# Mutating a minibinder against a bacterial SMI1/KNR4 family protein

The target is a bacterial SMI1/KNR4 family protein.

Target sequence: MEAWQPITVDELEALVADQLPGCSPAQQAAFARYRVPFYSVPFQRSFGLEQALVVAELPSGLLYYEDVEDGFEVGVLDADGILHDHGCNQLELTYALSRAGF

Starting binder sequence: SRQRRREMAADLRAKEAMVRRLDSKLVDLHAREAELAREVAAAERRAGSASDREELARLRQQLANVQRRIRRLTLYRGKLKDEIAELRRQLAQ

Co-folded model of the target and the binder:
Amino acid sequence: MEAWQPITVDELEALVADQLPGCSPAQQAAFARYRVPFYSVPFQRSFGLEQALVVAELPSGLLYYEDVEDGFEVGVLDADGILHDHGCNQLELTYALSRAGF
Amino acid sequence: SRQRRREMAADLRAKEAMVRRLDSKLVDLHAREAELAREVAAAERRAGSASDREELARLRQQLANVQRRIRRLTLYRGKLKDEIAELRRQLAQ
């Protein structure tokens, strides 16, 4: 009877708080510097348009959480303001920050 | 039309691939849940000092967060499985 619902900002704040201690000190500092109040953007998957939550605005792109694959990734909005799924695995926070150069 | 059927077949393949990715993620999350449950049980036996109680609370929050992640992915996987079944029926016609 329970239907799927997207992750809330409060739930994602808790998830980020759980994962930050596993990040290196440099990664934690980078996240603190670039984090934003979490906001939703359109996320284009091959079979449909969904949503992702941006948690930080990094020099290399938007660090976002995608709640269908339960992971973080870095992406850039296209001209229409849409993030596109590039087929990368969705990552725990520390790995997404590492791929972004932290 | 033949074009529409190709599009449905591509959607079906993409959704099937997503289900496989979700199954793999769920295996990892269930393993993490089991580990956290053991840590919580051990921390409950140790809960004497303020420091021990703080650690127990942290572990309990981590366990709850993993359980919410599992519940969310399980529901989305079910939704995809229903959509896959419908696409398969349409393509079989």
């Amino acid at each position: 009877m329970e239907a799927w619902q997207p992750i809330t900002v409060d739930e994602l704040e808790a998830l980020v708080a759980d994962q930050l201690p596993g990040c290196s000190p440099a990664q934690q500092a980078a996240f603190a510097r670039y984090r934003v109040p979490f906001y939703s953007v359109p996320f284009q998957r091959s079979f449909g348009l969904e949503q992702a939550l941006v948690v930080a605005e990094l020099p290399s792109g938007l660090l976002y959480y995608e709640d269908v694959e339960d992971g973080f990734e870095v992406g850039v909005l296209d001209a229409d303001g849409i993030l596109h799924d590039h087929g990368c695995n969705q990552l725990e926070l520390t790995y997404a920050l590492s791929r972004a150069g932290f | 039309s033949r074009q529409r059927r190709r599009e449905m077949a591509a959607d079906l393949r993409a959704k099937e691939a997503m289900v496989r990715r979700l199954d793999s993620k769920l295996v990892d999350l269930h393993a993490r849940e089991a580990e956290l449950a053991r840590e919580v049980a051990a921390a409950e036996r140790r809960a004497g000092s303020a420091s021990d109680r703080e650690e127990l609370a942290r572990l309990r929050q981590q366990l709850a967060n993993v359980q919410r992640r599992i519940r969310r992915l399980t529901l989305y996987r079910g939704k995809l499985k229903d959509e896959i079944a419908e696409l398969r029926r349409q393509l079989a016609q």

All structures and outcomes here come from computational prediction, and none has been measured.

## L to Y at position 75

What happens when tyrosine replaces leucine on the binder's second helix? The variant ranks lower than the start. L75 rests against the target's E2 and W4, whereas Y75 keeps only W4. The binder also shifts, and its K15 and M18 lose touch with the target's F47. The rigid ring may not fit the leucine's spot without disturbing the rest of the interface.

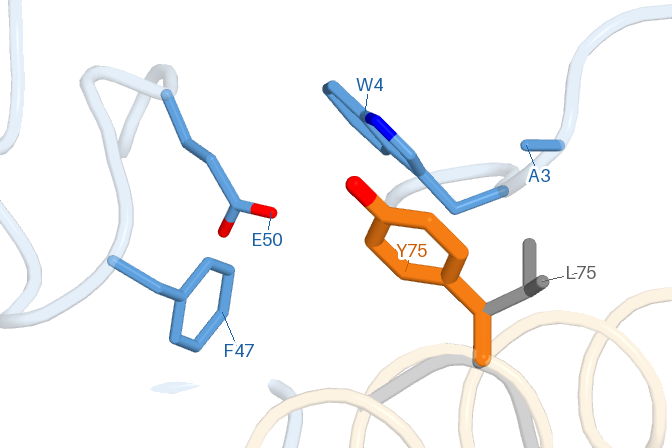
L to Y at position 75, with the old binder laid onto the new pose, the old side chain in gray, the new one in orange and the target's A3, W4, F47 and E50 in blue. Throughout, dashed lines are the polar contacts of just the one model drawn; the text counts only contacts that most of the models share.

## K to F at position 15

How does phenylalanine fare in place of this lysine on the first helix? It ranks worse. Both side chains lie against the target's F47, so the ring finds no new partner, and the binder's M18 slips off the target's V68. An aromatic neighbor does not necessarily call for another aromatic.

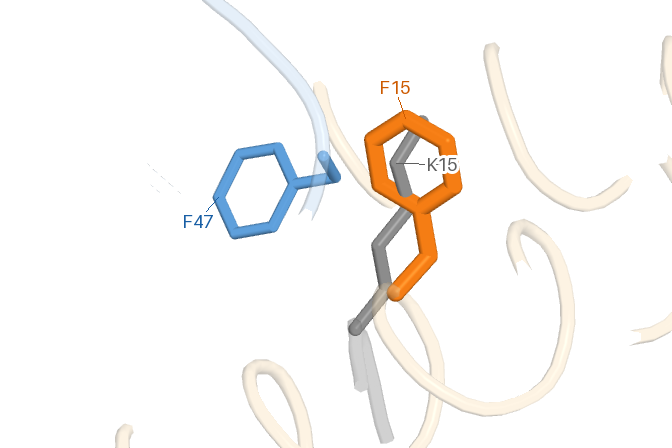
K to F at position 15, beside the target's F47.

## K to W at position 15

And tryptophan at the same spot? This variant also ranks below the start. W15 still meets the target's F47, the binder's Y76 joins it there, and the binder's K79 gains a salt bridge to the target's E50. With nothing visibly lost, the contacts do not explain the drop.

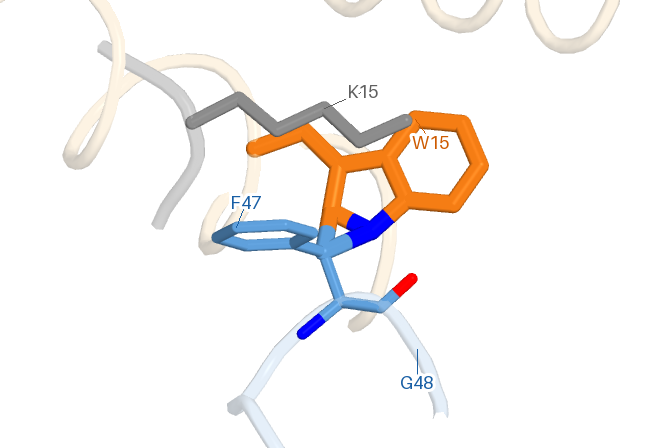
K to W at position 15, with the target's F47 and G48.

## K to V at position 15

What about the much smaller valine? Again the design ranks lower, although V15 stays in touch with the target's F47. Large and small hydrophobic replacements both fall short, which suggests that lysine offers something they lack, perhaps flexibility or a positive charge facing an acidic target.

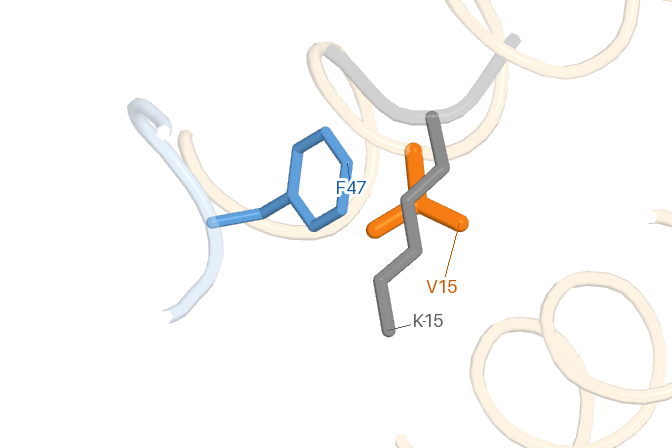
K to V at position 15, next to the target's F47.

## R to K at position 72

Does it matter which positive residue sits at this second-helix position? It does, as lysine ranks worse. R72 lies along the target's W4, I7 and D67, while K72 reaches only W4. The charge is unchanged, so arginine's length and broad, flat tip probably make the difference.

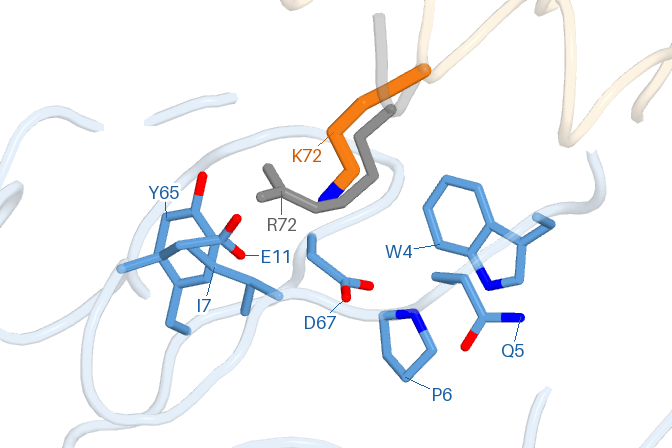
R to K at position 72, with target residues including W4, I7 and D67.

## L to H at position 75

What does histidine do in the leucine's place? The variant ranks far lower. L75 sits against the target's E2 and W4, but with H75 the binder cannot be placed reliably, so there are no new contacts to interpret. Taken with the tyrosine result, this hints that a nonpolar, aliphatic side chain suits the spot better than a ring bearing polar atoms.

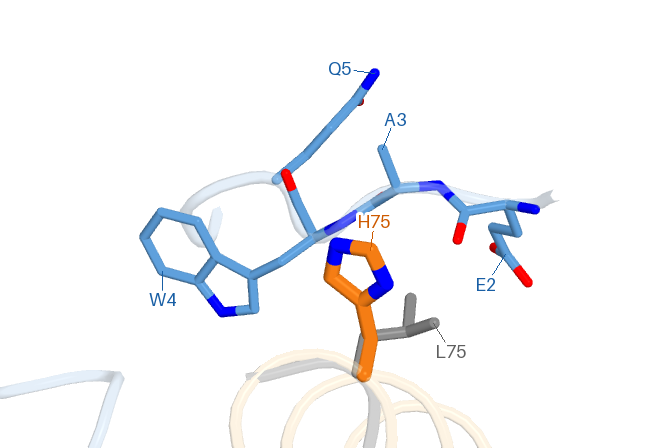
L to H at position 75, with the variant laid onto the earlier design's pose near the target's E2, A3, W4 and Q5.

## R to Y at position 68

How does the design respond to tyrosine at this second-helix site? It ranks about the same, and the start remains the running best. R68 only grazes the target's E11, whereas Y68 forms a hydrogen bond with it. Losses elsewhere, including the hydrogen bond from the binder's N65 to the target's D18, may offset that gain.

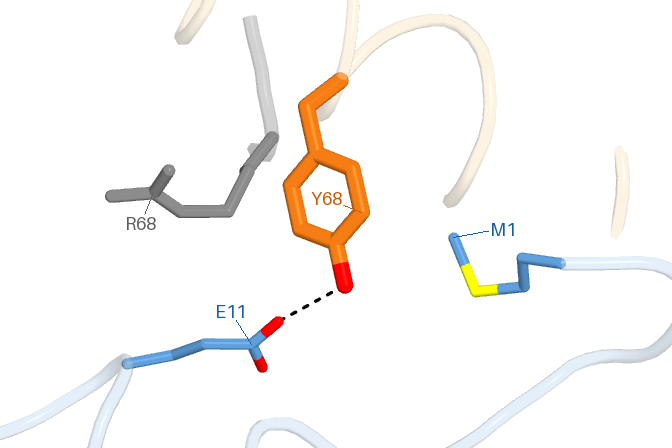
R to Y at position 68, with the target's M1 and E11.

## R to G at position 72

What if position 72 carries glycine? The design ranks far worse. Arginine's packing against the target's W4, I7 and D67 dwindles to a faint brush with W4. Glycine has no side chain to cover that surface and also tends to loosen helices, either of which could explain why it costs more than lysine does.

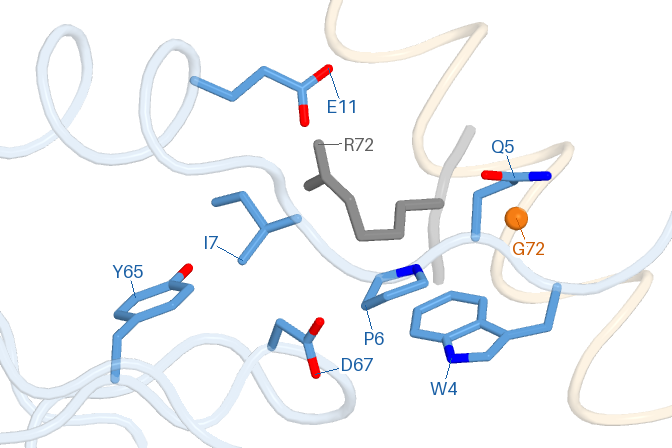
R to G at position 72, among target residues including W4, I7 and D67.

## Q to Y at position 62

What comes of a tyrosine earlier in the second helix? It ranks lower than the running best. Q62 makes glancing contact with the target's D18, and Y62 finds no lasting partner. A bulky ring may be poorly suited to this fringe of the interface, but the contacts offer little explanation.

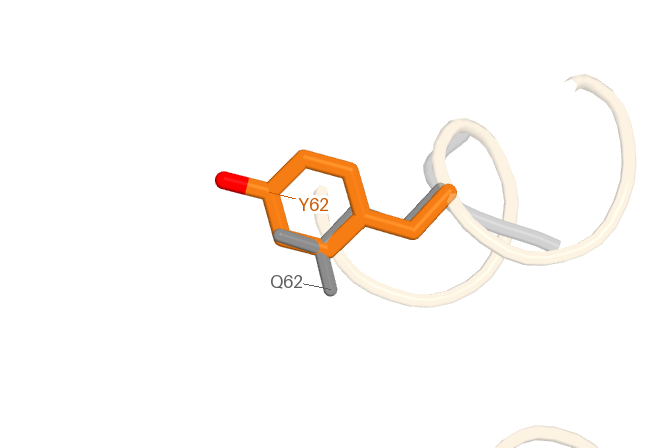
Q to Y at position 62, with the old binder laid onto the new pose and no target residue near enough to draw.

## M to F at position 18

How does phenylalanine compare with methionine in the first helix? This variant ranks higher and becomes the running best, so F18 is carried forward. M18 touches the target's R45, F47, V68 and E69, and F18 keeps all but R45. The benefit may lie in how well a rigid ring fits beside the target's F47.

Elsewhere, the binder's K79 gains a salt bridge to the target's E50, and the binder's N65 lets go of the target's D18. Both changes also occur in lower-ranking variants, so neither is a convincing explanation alone.

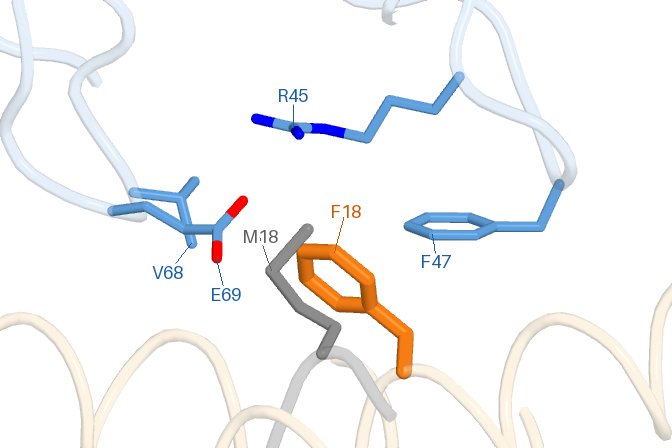
M to F at position 18, surrounded by the target's R45, F47, V68 and E69.

## Y to V at position 76

With F18 in place, what does valine do at this second-helix position? It ranks far below the running best. Y76 nestles against the target's W4, E50 and V68 and forms a hydrogen bond with E50. With V76, the prediction settles on no dependable arrangement. Valine is probably too short to span those residues, and it has no hydroxyl to offer.

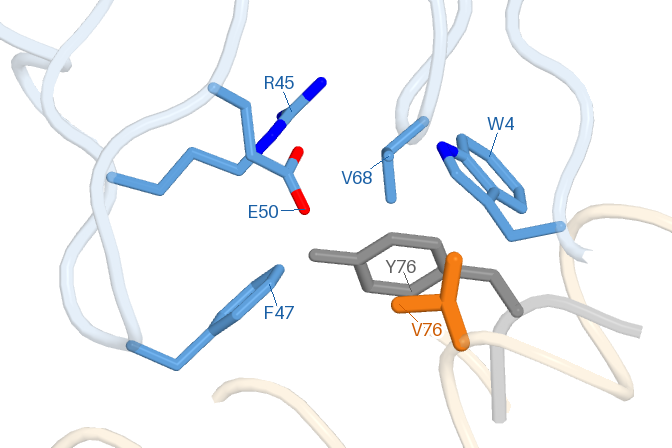
Y to V at position 76, with the target's W4, R45, F47, E50 and V68.

## Y to R at position 76

How about arginine there? It too ranks far worse. R76 still reaches the target's W4 and V68, and it trades the hydrogen bond to E50 for a salt bridge. On the other helix, however, the binder's A14 comes away from the target's S46 and F47. A matched pair of charges appears to be a poor substitute for the shape of the tyrosine ring.

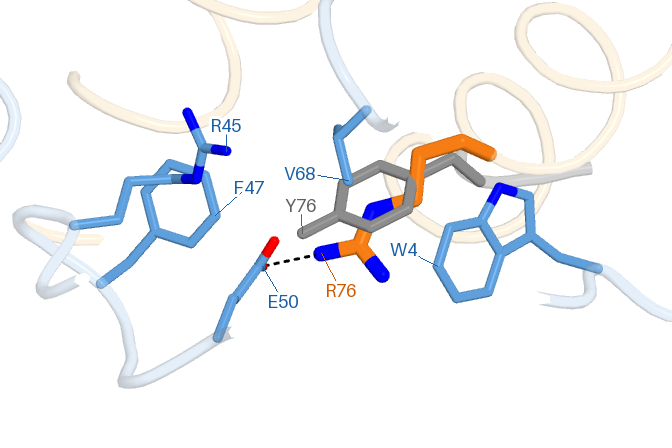
Y to R at position 76, near the target's W4, R45, F47, E50 and V68.

## Y to I at position 76

Where does isoleucine land? It also ranks far lower. As with valine, the binder's placement becomes too uncertain to read. Hydrophobicity alone seems insufficient to replace a residue that both covers the target's W4 and V68 and offers a hydrogen bond to its E50.

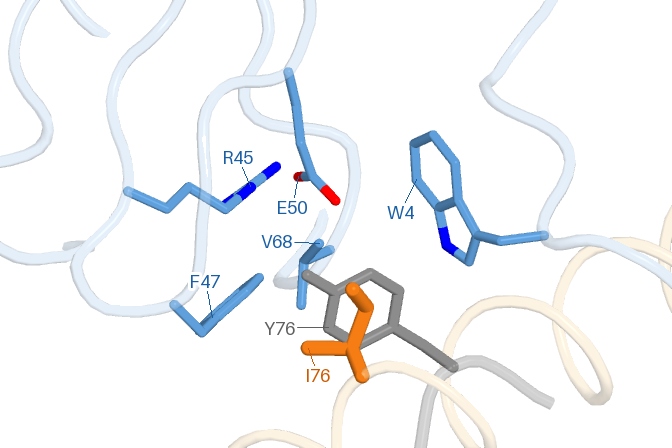
Y to I at position 76, alongside the target's W4, R45, F47, E50 and V68.

## L to N at position 29

What follows when asparagine replaces a leucine further along the first helix? The design ranks far higher, and N29 joins F18 in the running best. L29 has no consistent partner, but N29 forms a hydrogen bond with the target's Q90, something a leucine side chain cannot do.

Other contacts rearrange too. The binder's R21 gains a salt bridge to the target's D85, despite nearing the target's positively charged R45, and the binder's F18 exchanges the target's V68 for R45. The new polar link plausibly helps seat the whole first helix.

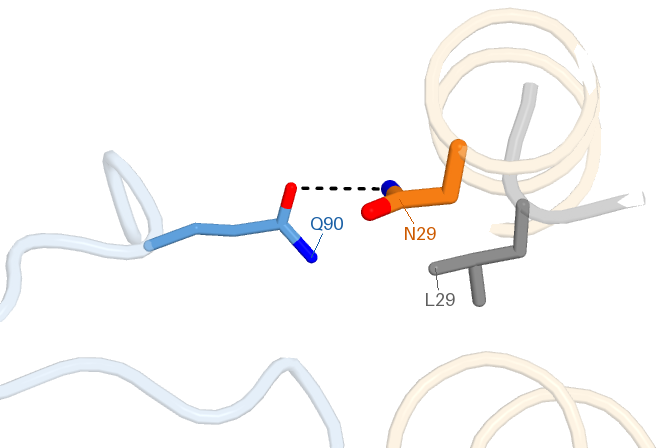
L to N at position 29, with the target's Q90.

## L to M at position 73

Does methionine change anything at this second-helix site? The ranking is essentially level, so leucine stays. Either side chain leans on the target's E69. The binder's F18 regains the target's V68 and the binder's R68 pairs with the target's D70, without a clear benefit. The position seems to accept either of these similarly sized nonpolar residues.

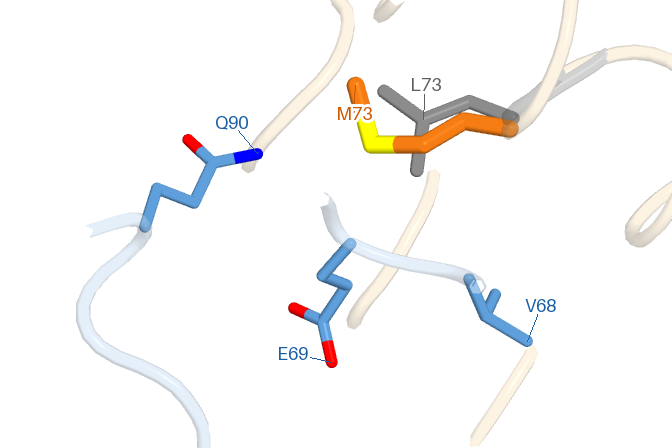
L to M at position 73, near the target's V68, E69 and Q90.

## R to F at position 72

How does an aromatic ring do at position 72? The variant ranks worse. In the running best, R72 lies against the target's W4, forms hydrogen bonds with the backbone of its Q5 and D67, and makes a salt bridge with D67. F72 merely touches D67. Phenylalanine supplies bulk but none of that polar chemistry, which is the likely reason for the drop.

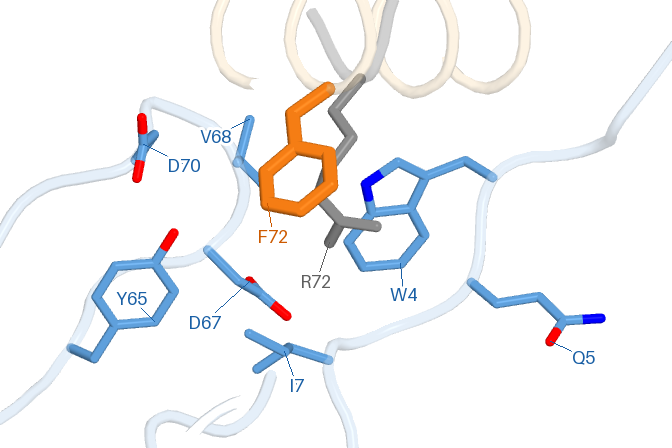
R to F at position 72, with target residues including W4, Q5 and D67.

## F to M at position 18

Now that N29 is present, what happens if methionine returns? The design ranks lower, and F18 is kept. F18 sits against the target's R45 and F47, while M18 meets F47 and E69. The binder's R21 also loses its salt bridge to the target's D85, and N29 loses its hydrogen bond to the target's Q90. Phenylalanine is thus preferred with or without N29, and here it may help hold the helix where those polar contacts can form.

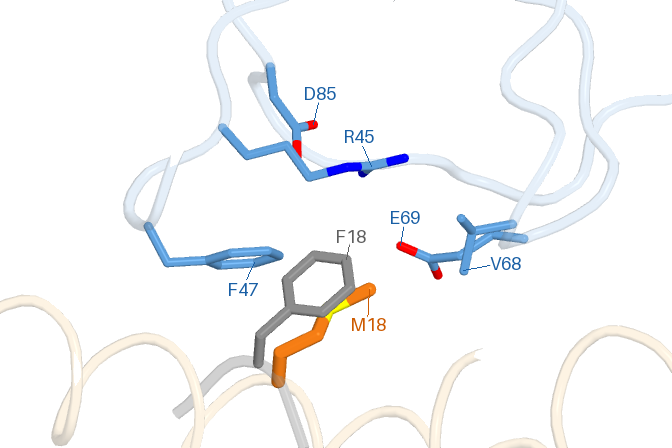
F to M at position 18, with the target's R45, F47, V68, E69 and D85.

## A to M at position 14

What does a longer side chain do at this first-helix position? It ranks about even with the running best, and the mutation is not kept. Alanine and methionine both touch the target's S46 and F47. There appears to be room for the extra length, but it reaches nothing new.

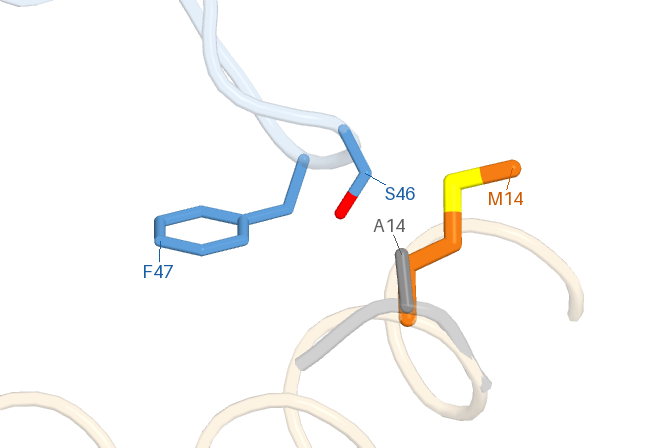
A to M at position 14, beside the target's S46 and F47.

## The overall best design

The best design carries M to F at position 18 and L to N at position 29. It ranks far higher than the start, and its interface is predicted with confidence.

Final binder sequence: SRQRRREMAADLRAKEAFVRRLDSKLVDNHAREAELAREVAAAERRAGSASDREELARLRQQLANVQRRIRRLTLYRGKLKDEIAELRRQLAQ

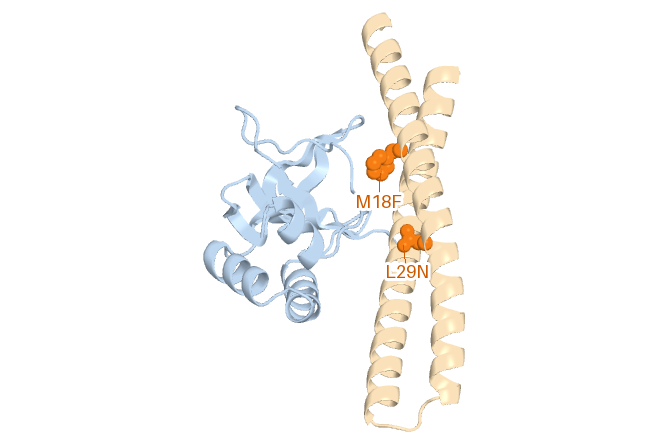
The whole final complex, with the target in pale blue, the binder in pale orange and the side chains that differ from the start as orange spheres.

## What this target wants from a binder

The predictions favor a binder that covers the target's aromatic W4 and F47 and meets the nearby acidic and polar residues with complementary side chains.

On the binder's second helix, they favor tyrosine at 76, which touches the target's W4, F47 and V68 and forms a hydrogen bond with its E50. Arginine is preferred at 72, where it combines packing on the target's W4 with backbone hydrogen bonds and a salt bridge to its D67. Leucine is preferred at 75, against the target's E2 and W4.

On the first helix, they favor phenylalanine at 18 and lysine at 15 beside the target's F47, with asparagine at 29 reaching its Q90. The binder's R21, K25 and R69 also form modelled salt bridges with the acidic group of E69, D70 and D85 on the target, although no variant tests those positions.

Methionine at binder position 14 or 73 and tyrosine at 68 are tolerated without clear gain. The predictions argue against hydrophobic replacements at 15, tyrosine at 62 or 75, and lysine or phenylalanine at 72. They argue most strongly against glycine at 72, histidine at 75, and valine, isoleucine or arginine at 76.